# Mutating a minibinder against NusG

The surface this binder covers on the *Chitinophaga* transcription antitermination factor NusG combines the edge of a β-strand, the side of a helix and a nearby loop. The 76-residue minibinder lays its first strand along that edge and its first helix against the target helix. The structures here are computer models, so every effect on binding is a prediction rather than a measurement.

Target sequence: MFNEQPLAWYAVYTRAKCEKKVADLLTRKKVEHYYPVKQLVRGRKIVETPLFASYVFVHIPESRSWVVRETENVVNFVYWLEQPAIIPDHEIALIRHFLRDYEEVSVEHFPIQAGRESTSPSGGKIIQLGSSRVKVALNSLGCMLTASIPSREVRVIAGNKTANGHHY

Starting binder: DEAVRMVKKVIDIANELGEEMKKYMPVRLHEIIIWPPSNPKDPFLAIITYIDDNGRRHIVDQEVTEGSVKMRYRVE

Structure prediction before any mutation:
């Protein structure tokens, strides 16, 4: 009798600045994974920057956790209540949606300090006034996924490369 | 995906409401915060903030389901 092994998304913590190396190794091992990045202009080059520093997401059955754990530069799975935390599919879908359709996507971690008002904007480089902000809680990841959307009344801009309601 | 659809619905509602408010006062949409439910039976929660010409915040709290939207409005 064959057991069906359900796939689930997990977060994997990597050594600093090794996210791409881990993603590349996982590709070679044929492990389905998601390494969300955003592109920034740095000088004359376009550079990929991880959206979640030190994290890669993997879509695996539990039986393949050893393959992931033994991958170079993987520190461990992220745990919740002493078990690997399962990331709901909709949280992955929201990350994909934001990166595809919105601009200036970033992650803000939930504040842990007392007094709640100490939450600071994490992106000091977001100076684009006149854009509205959207934030969606990713409860399993303990963070807010944030982005800027163009104000409908403000923009008269020529066609853009981001998904806007008026161009395909 | 249902969660993506509901997030888009909240954003659309926020834009529509902002356009309606503009018939009465100058406001701009400032921020939308959305909390998807842990339990699928619970609503999406959202807080929508608009800013008027005097710098006052107009805040709309929403509970959004597939079939309904409940709102509360306040100024701070």
């Amino acid at each position: 009798m064959f057991n069906e092994q359900p796939l689930a998304w997990y977060a994997v913590y990597t050594r600093a600045k090794c996210e791409k190396k881990v993603a590349d190794l996982l590709t070679r091992k044929k492990v389905e994974h998601y390494y969300p990045v955003k592109q920034l202009v740095r000088g004359r080059k376009i550079v990929e920057t991880p959206l979640f520093a030190s994290y890669v997401f993997v879509h695996i059955p539990e039986s393949r956790s050893w393959v992931v754990r033994e991958t170079e530069n993987v520190v461990n799975f992220v745990y919740w209540l002493e078990q690997p935390a399962i990331i709901p599919d909709h949280e992955i879908a929201l990350i994909r949606h934001f990166l595809r359709d919105y601009e200036e996507v970033s992650v803000e971690h939930f504040p842990i300090q007392a007094g709640r008002e100490s939450t600071s904007p994490s992106g000091g480089k977001i100076i684009q006034l006149g854009s509205s902000r959207v934030k969606v809680a990713l409860n399993s990841l303990g963070c807010m996924l944030t982005a800027s959307i163009p104000s409908r009344e403000v923009r008269v801009i020529a066609g853009n490369k981001t998904a806007n309601g008026h161009h395909y | 995906d249902e969660a993506v659809r509901m997030v888009k619905k909240v954003i659309d509602i926020a834009n529509e409401l902002g356009e309606e408010m503009k018939k009465y006062m100058p406001v701009r949409l400032h921020e939308i915060i959305i909390w998807p439910p842990s339990n699928p039976k619970d609503p999406f929660l959202a807080i929508i903030t608009y800013i008027d010409d005097n710098g006052r915040r107009h805040i709309v709290d929403q509970e959004v389901t597939e079939g309904s939207v409940k709102m509360r409005y306040r100024v701070e």

Each variant is compared with the baseline, the best design so far.

## Val4Gln + Pro36Phe

What happens with glutamine in the first helix and phenylalanine just past the first strand?

Result: Predicted affinity falls sharply. Binder Val4 normally rests against target Ala93, Leu94 and His97, and Pro36 against target Val136 and Ala137. The variant cannot be placed reliably, and either mutation could be responsible. The starting design remains the baseline.

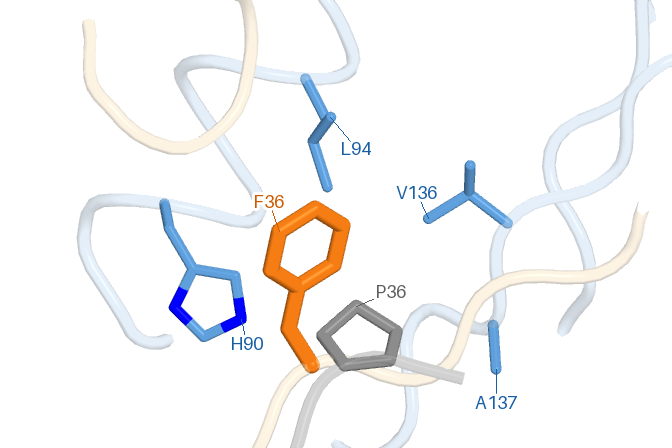
Pro36Phe near target Val136 and Ala137, with the old side chain gray, the new one orange and target residues blue. In every panel, a dashed line is a polar contact in that particular model; only those that persist from model to model count as bonds in the text.

## Lys22Arg

Does exchanging one positive side chain for another matter?

Result: The modelled interaction gets stronger. Lys22, in the binder's first helix, has no consistent partner, whereas arginine meets target Glu153 in a shifted pose. Its broader charged tip may suit this acidic loop residue. Lys22Arg joins the baseline.

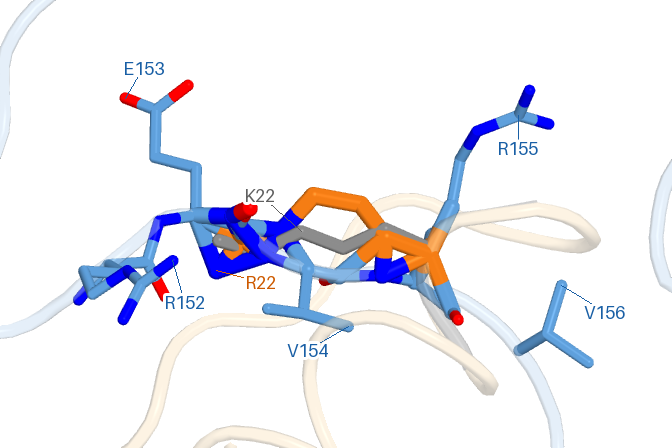
Lys22Arg near target Arg152 and Glu153, with the old binder overlaid on the new pose.

## Val7Phe + Ile34Asp

How do an aromatic ring in the helix and an acid in the strand fare?

Result: The variant underperforms badly in silico. Binder Val7 and Ile34 both touch target Val136, and Val7 also reaches target Leu94. No dependable pose emerges after mutation, perhaps because this greasy patch resists extra bulk, a buried charge or both. Neither mutation is kept.

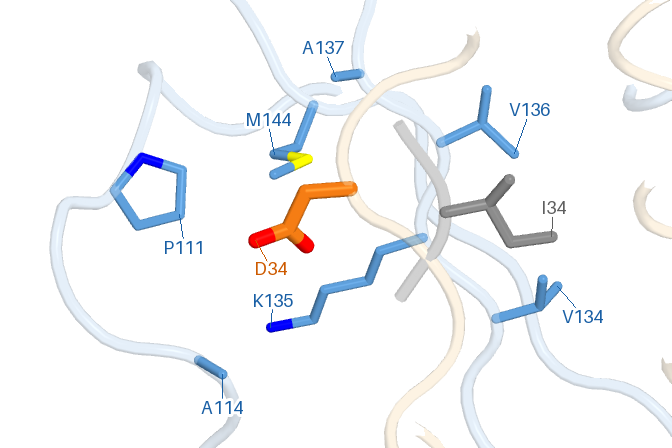
Ile34Asp near target Lys135, Val136 and Ala137, with the variant overlaid on the earlier pose.

## Val27Ser + Ile34Ala

What if two side chains on the first strand shrink?

Result: Predicted affinity falls. Ala34 keeps the backbone hydrogen bonds to target Lys135 and Ala137 but loses isoleucine's contact with target Val136. Ser27 gives up a faint touch on target Arg155, and binder Val7 and Pro36 lose some contact as the pose shifts. Thinner hydrophobic packing is a plausible cause, and the baseline stands.

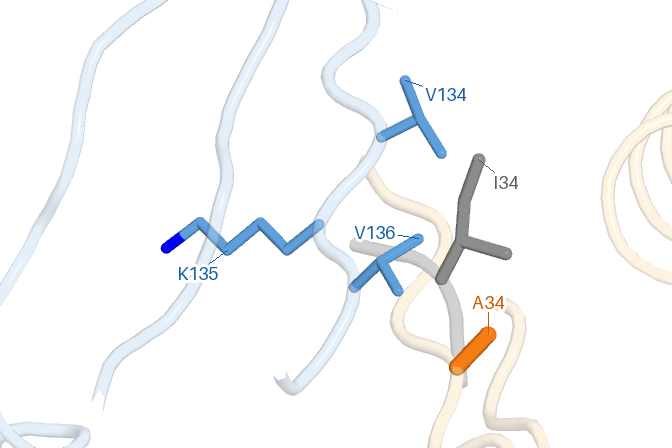
Ile34Ala beside target Val134, Lys135 and Val136.

## Ile51Met

What does a flexible methionine do on the second strand?

Result: The modelled interaction is about as strong as before. Position 51 loses its contact with target Glu117, while binder Asp1 gains one with target Ala93. The baseline keeps isoleucine.

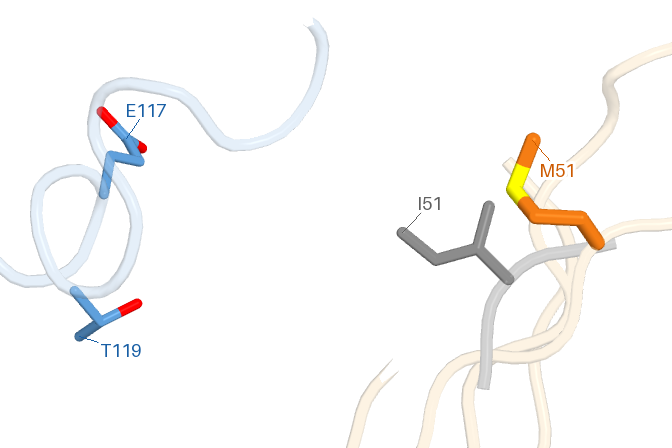
Ile51Met near target Glu117 and Thr119.

## Ile32Tyr + Tyr73Ile

What follows when an isoleucine and a tyrosine trade places?

Result: By the model, this variant is less likely to bind. Tyr32 keeps its backbone pairing and adds contacts with target Ser132 and Ile149. However, the pose shifts, separating binder Ile11 from target Val134 and loosening binder Leu29 against target Ser132. The ring may displace its neighbours, though position 73, with no lasting target contact, could affect the fold. Both mutations are dropped.

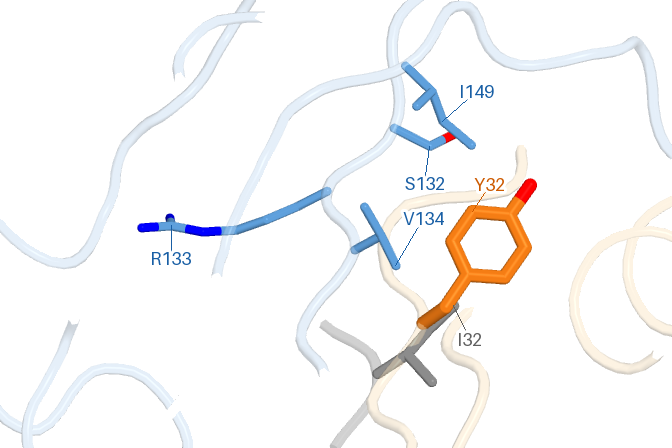
Ile32Tyr among target Ser132, Arg133, Val134 and Ile149.

## Gly55Met

Does adding a side chain on the third strand change anything?

Result: Predicted affinity holds about level. Met55 reaches target Ile127, and binder Arg28 now meets target Leu129, so extra contacts do not automatically bring a gain. Glycine stays.

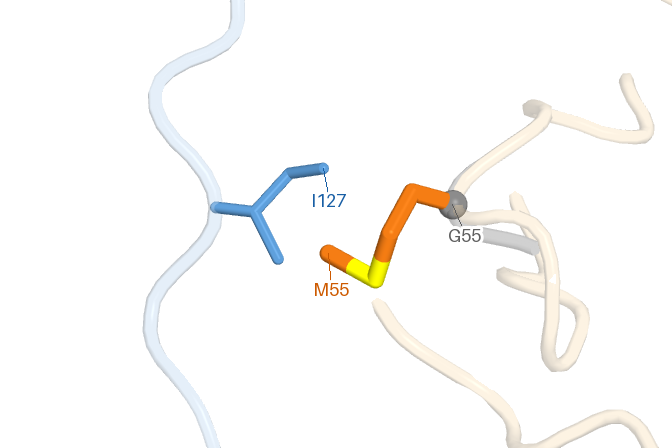
Gly55Met near target Ile127, with the old binder overlaid on the new pose.

## Val7Trp + Val27Leu

How does the binder respond when two valines grow?

Result: The modelled interaction gets much weaker, and the model finds no convincing placement. Binder Val27 only grazes the target, whereas Val7 nestles against target Leu94 and Val136. Crowding at position 7 would also fit the phenylalanine variant, although neither ring is tested alone. The baseline is unchanged.

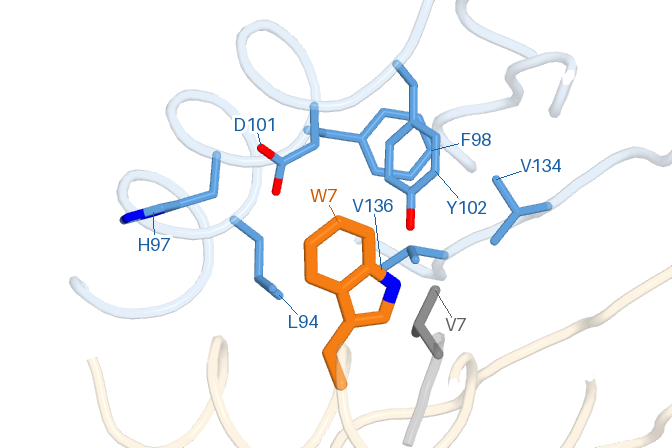
Val7Trp near target Leu94, Phe98 and Val136.

## Arg22Lys + Trp35Phe

What about restoring lysine while trimming an aromatic on the first strand?

Result: The variant roughly matches the baseline in silico. Lys22 forms a salt bridge with target Glu153 this time, while Phe35 keeps target Ala137 but loses target Met144. These effects may cancel, or both may be small. Neither mutation is adopted.

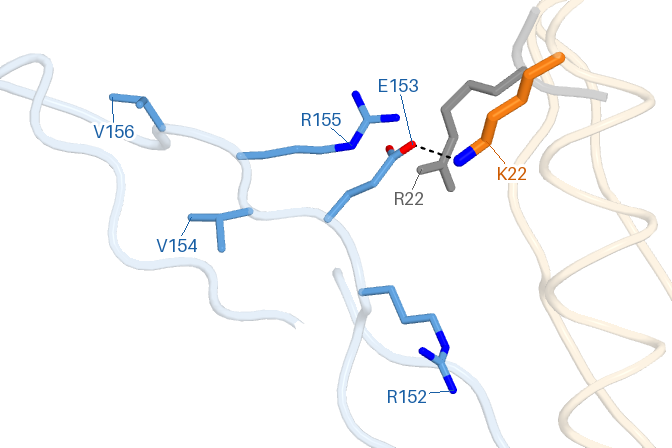
Arg22Lys near target Arg152, Glu153 and Arg155.

## His30Gln + Ile34Trp

How do glutamine and tryptophan behave in the pairing strand?

Result: Predicted affinity drops steeply. Both positions retain their backbone hydrogen bonds, and Trp34 still touches target Val136. Yet binder Val7 and Ile11 lose their hold on target Val136 and Val134, respectively. The large ring may wedge the helix away, though Gln30 could contribute. The pair is discarded.

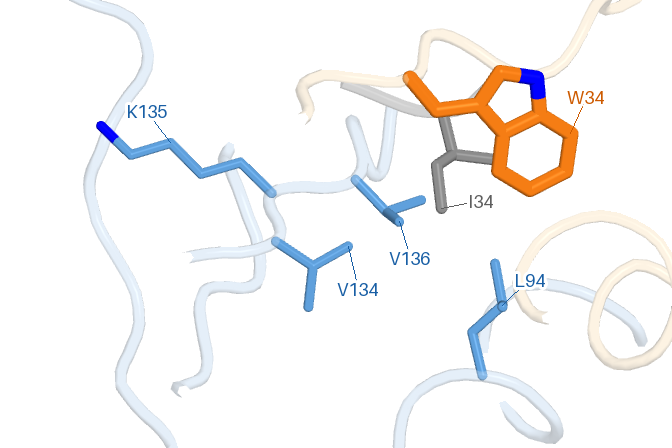
Ile34Trp near target Leu94, Val134 and Val136.

## Ala3Gly + Arg22Lys

What if the return to lysine comes with a glycine early in the helix?

Result: This pair underperforms in silico. Without alanine's methyl group, position 3 only skims target His90 and Leu94, and Lys22 lacks arginine's contact with target Glu153. Either loss could matter, as could glycine's tendency to loosen helices. Ala3 and Arg22 stay.

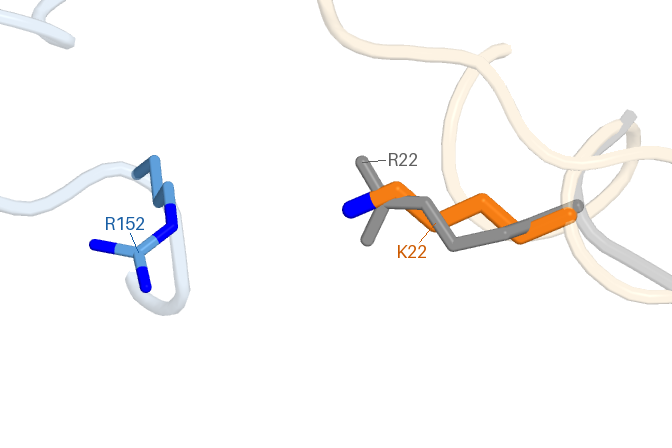
Arg22Lys near target Arg152, with the old binder overlaid on the new pose.

## Glu2Lys + Asn15Tyr

What do a charge reversal and a new aromatic do in the first helix?

Result: Predicted affinity rises. Asn15 merely brushes target Arg152, but tyrosine lies along target Pro150, Ser151 and Arg152 and hydrogen-bonds to the Pro150 backbone. Binder Lys8 also moves clear of the like-charged target Arg100. Lys2 has no regular partner, making tyrosine the likelier, though unproven, contributor. Both mutations enter the baseline.

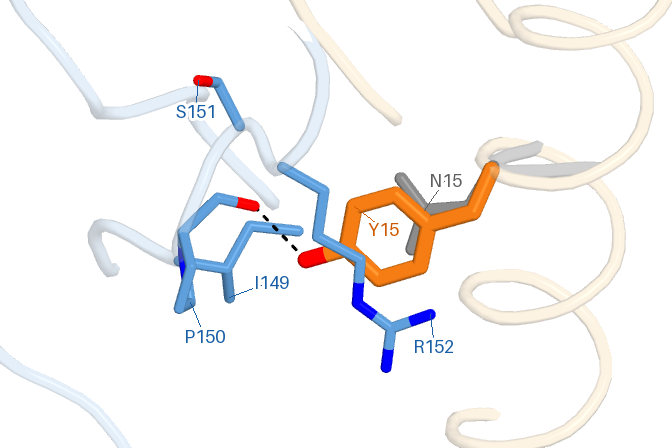
Asn15Tyr beside target Pro150, Ser151 and Arg152, with the old binder overlaid on the new pose.

## Ile11Val

Does removing a single carbon from the helix face register?

Result: Modelled binding hardly changes. Ile11 sits against target Val134, while valine only lightly meets target Tyr102, Val134 and Ile149. Binder Val7 also loses target Val136, so some loosening appears tolerable. Isoleucine is retained.

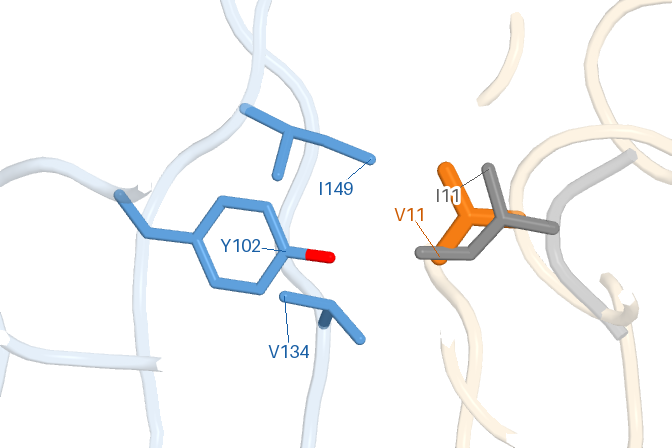
Ile11Val near target Tyr102, Val134 and Ile149.

## Arg22Ser + Val60Ile

What comes of a short serine in the helix and isoleucine on the third strand?

Result: By the model, binding is about equally likely. Neither position engages the target consistently before or after mutation. Arg22 has already lost its contact with target Glu153 in this baseline, which may explain the tolerance. The baseline carries on.

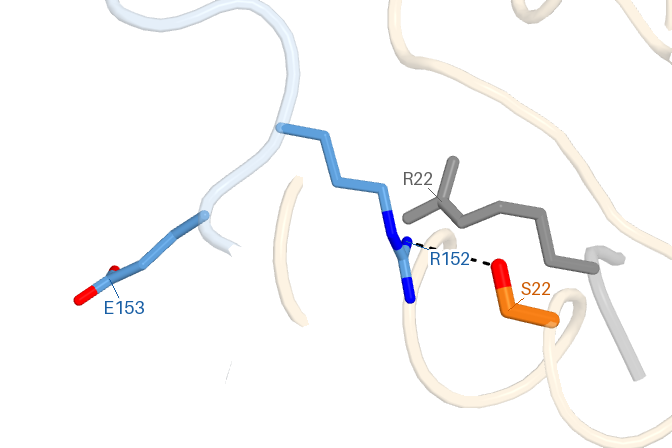
Arg22Ser near target Arg152 and Glu153.

## Tyr15Ser + Leu29Tyr

What if the helix gives up a tyrosine and the first strand acquires one?

Result: The modelled interaction becomes far weaker. Ser15 loses tyrosine's whole grip on the target's Pro150 to Arg152 stretch. Tyr29 meets target Arg133 but forfeits leucine's packing and backbone hydrogen bond with target Ser132. Either loss could outweigh binder Ile11's new contacts with target Tyr102 and Ile149. Neither mutation is kept.

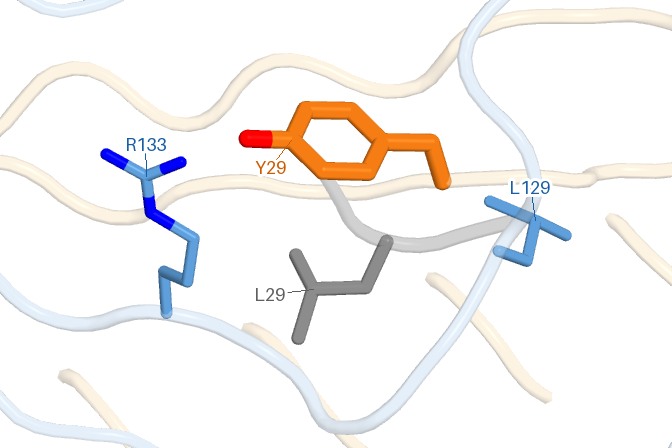
Leu29Tyr near target Leu129 and Arg133, with the old binder overlaid on the new pose.

## Pro26Val + Met71Gln

What is the effect of replacing a loop proline and a fourth-strand methionine?

Result: The variant outperforms the baseline in silico. Neither position holds a target contact before or after, so local contacts do not explain the gain. Elsewhere, binder Glu19 forms a salt bridge with target Arg152 and binder Tyr15 reaches target Glu153, although binder Asp12 also approaches that negative charge. The effect may be indirect. Both mutations are carried forward.

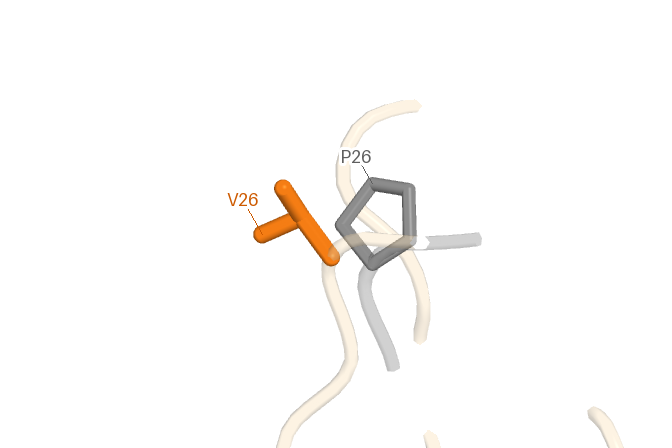
Pro26Val, with no target residue close enough to draw.

## The final design

The best design carries Glu2Lys + Asn15Tyr + Lys22Arg + Pro26Val + Met71Gln, and its predicted affinity is far above the starting binder's.

Final binder: DKAVRMVKKVIDIAYELGEEMRKYMVVRLHEIIIWPPSNPKDPFLAIITYIDDNGRRHIVDQEVTEGSVKQRYRVE

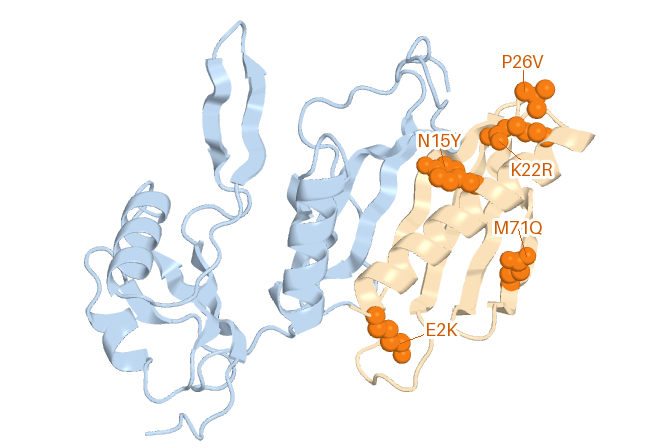
The final complex, with the target pale blue, the binder pale orange and side chains that differ from the start as orange spheres.

## What this target wants

The predictions favor a binder strand whose backbone, at positions 29, 30, 32 and 34, bonds to the target edge from Ser132 to Ala137. Beside it, they favor small to medium hydrophobic side chains: binder Ala3, Val4 and Val7 against the target helix, and Ile32, Ile34 and Pro36 against the target strand. Position 11 accepts isoleucine or valine.

At the target loop, the favored arrangement has binder Tyr15 supplying a ring and a hydrogen bond, with binder Glu19 opposite target Arg152. Arginine at binder position 22 helps initially but later appears replaceable.

The models argue against large rings at binder positions 7, 32 and 34, a charged or tiny residue at 34, and stripping back positions 3 or 15. Glutamine at 4, tyrosine at 29 and phenylalanine at 36 are also suspect. All these warnings come from paired mutations, so each remains an inference.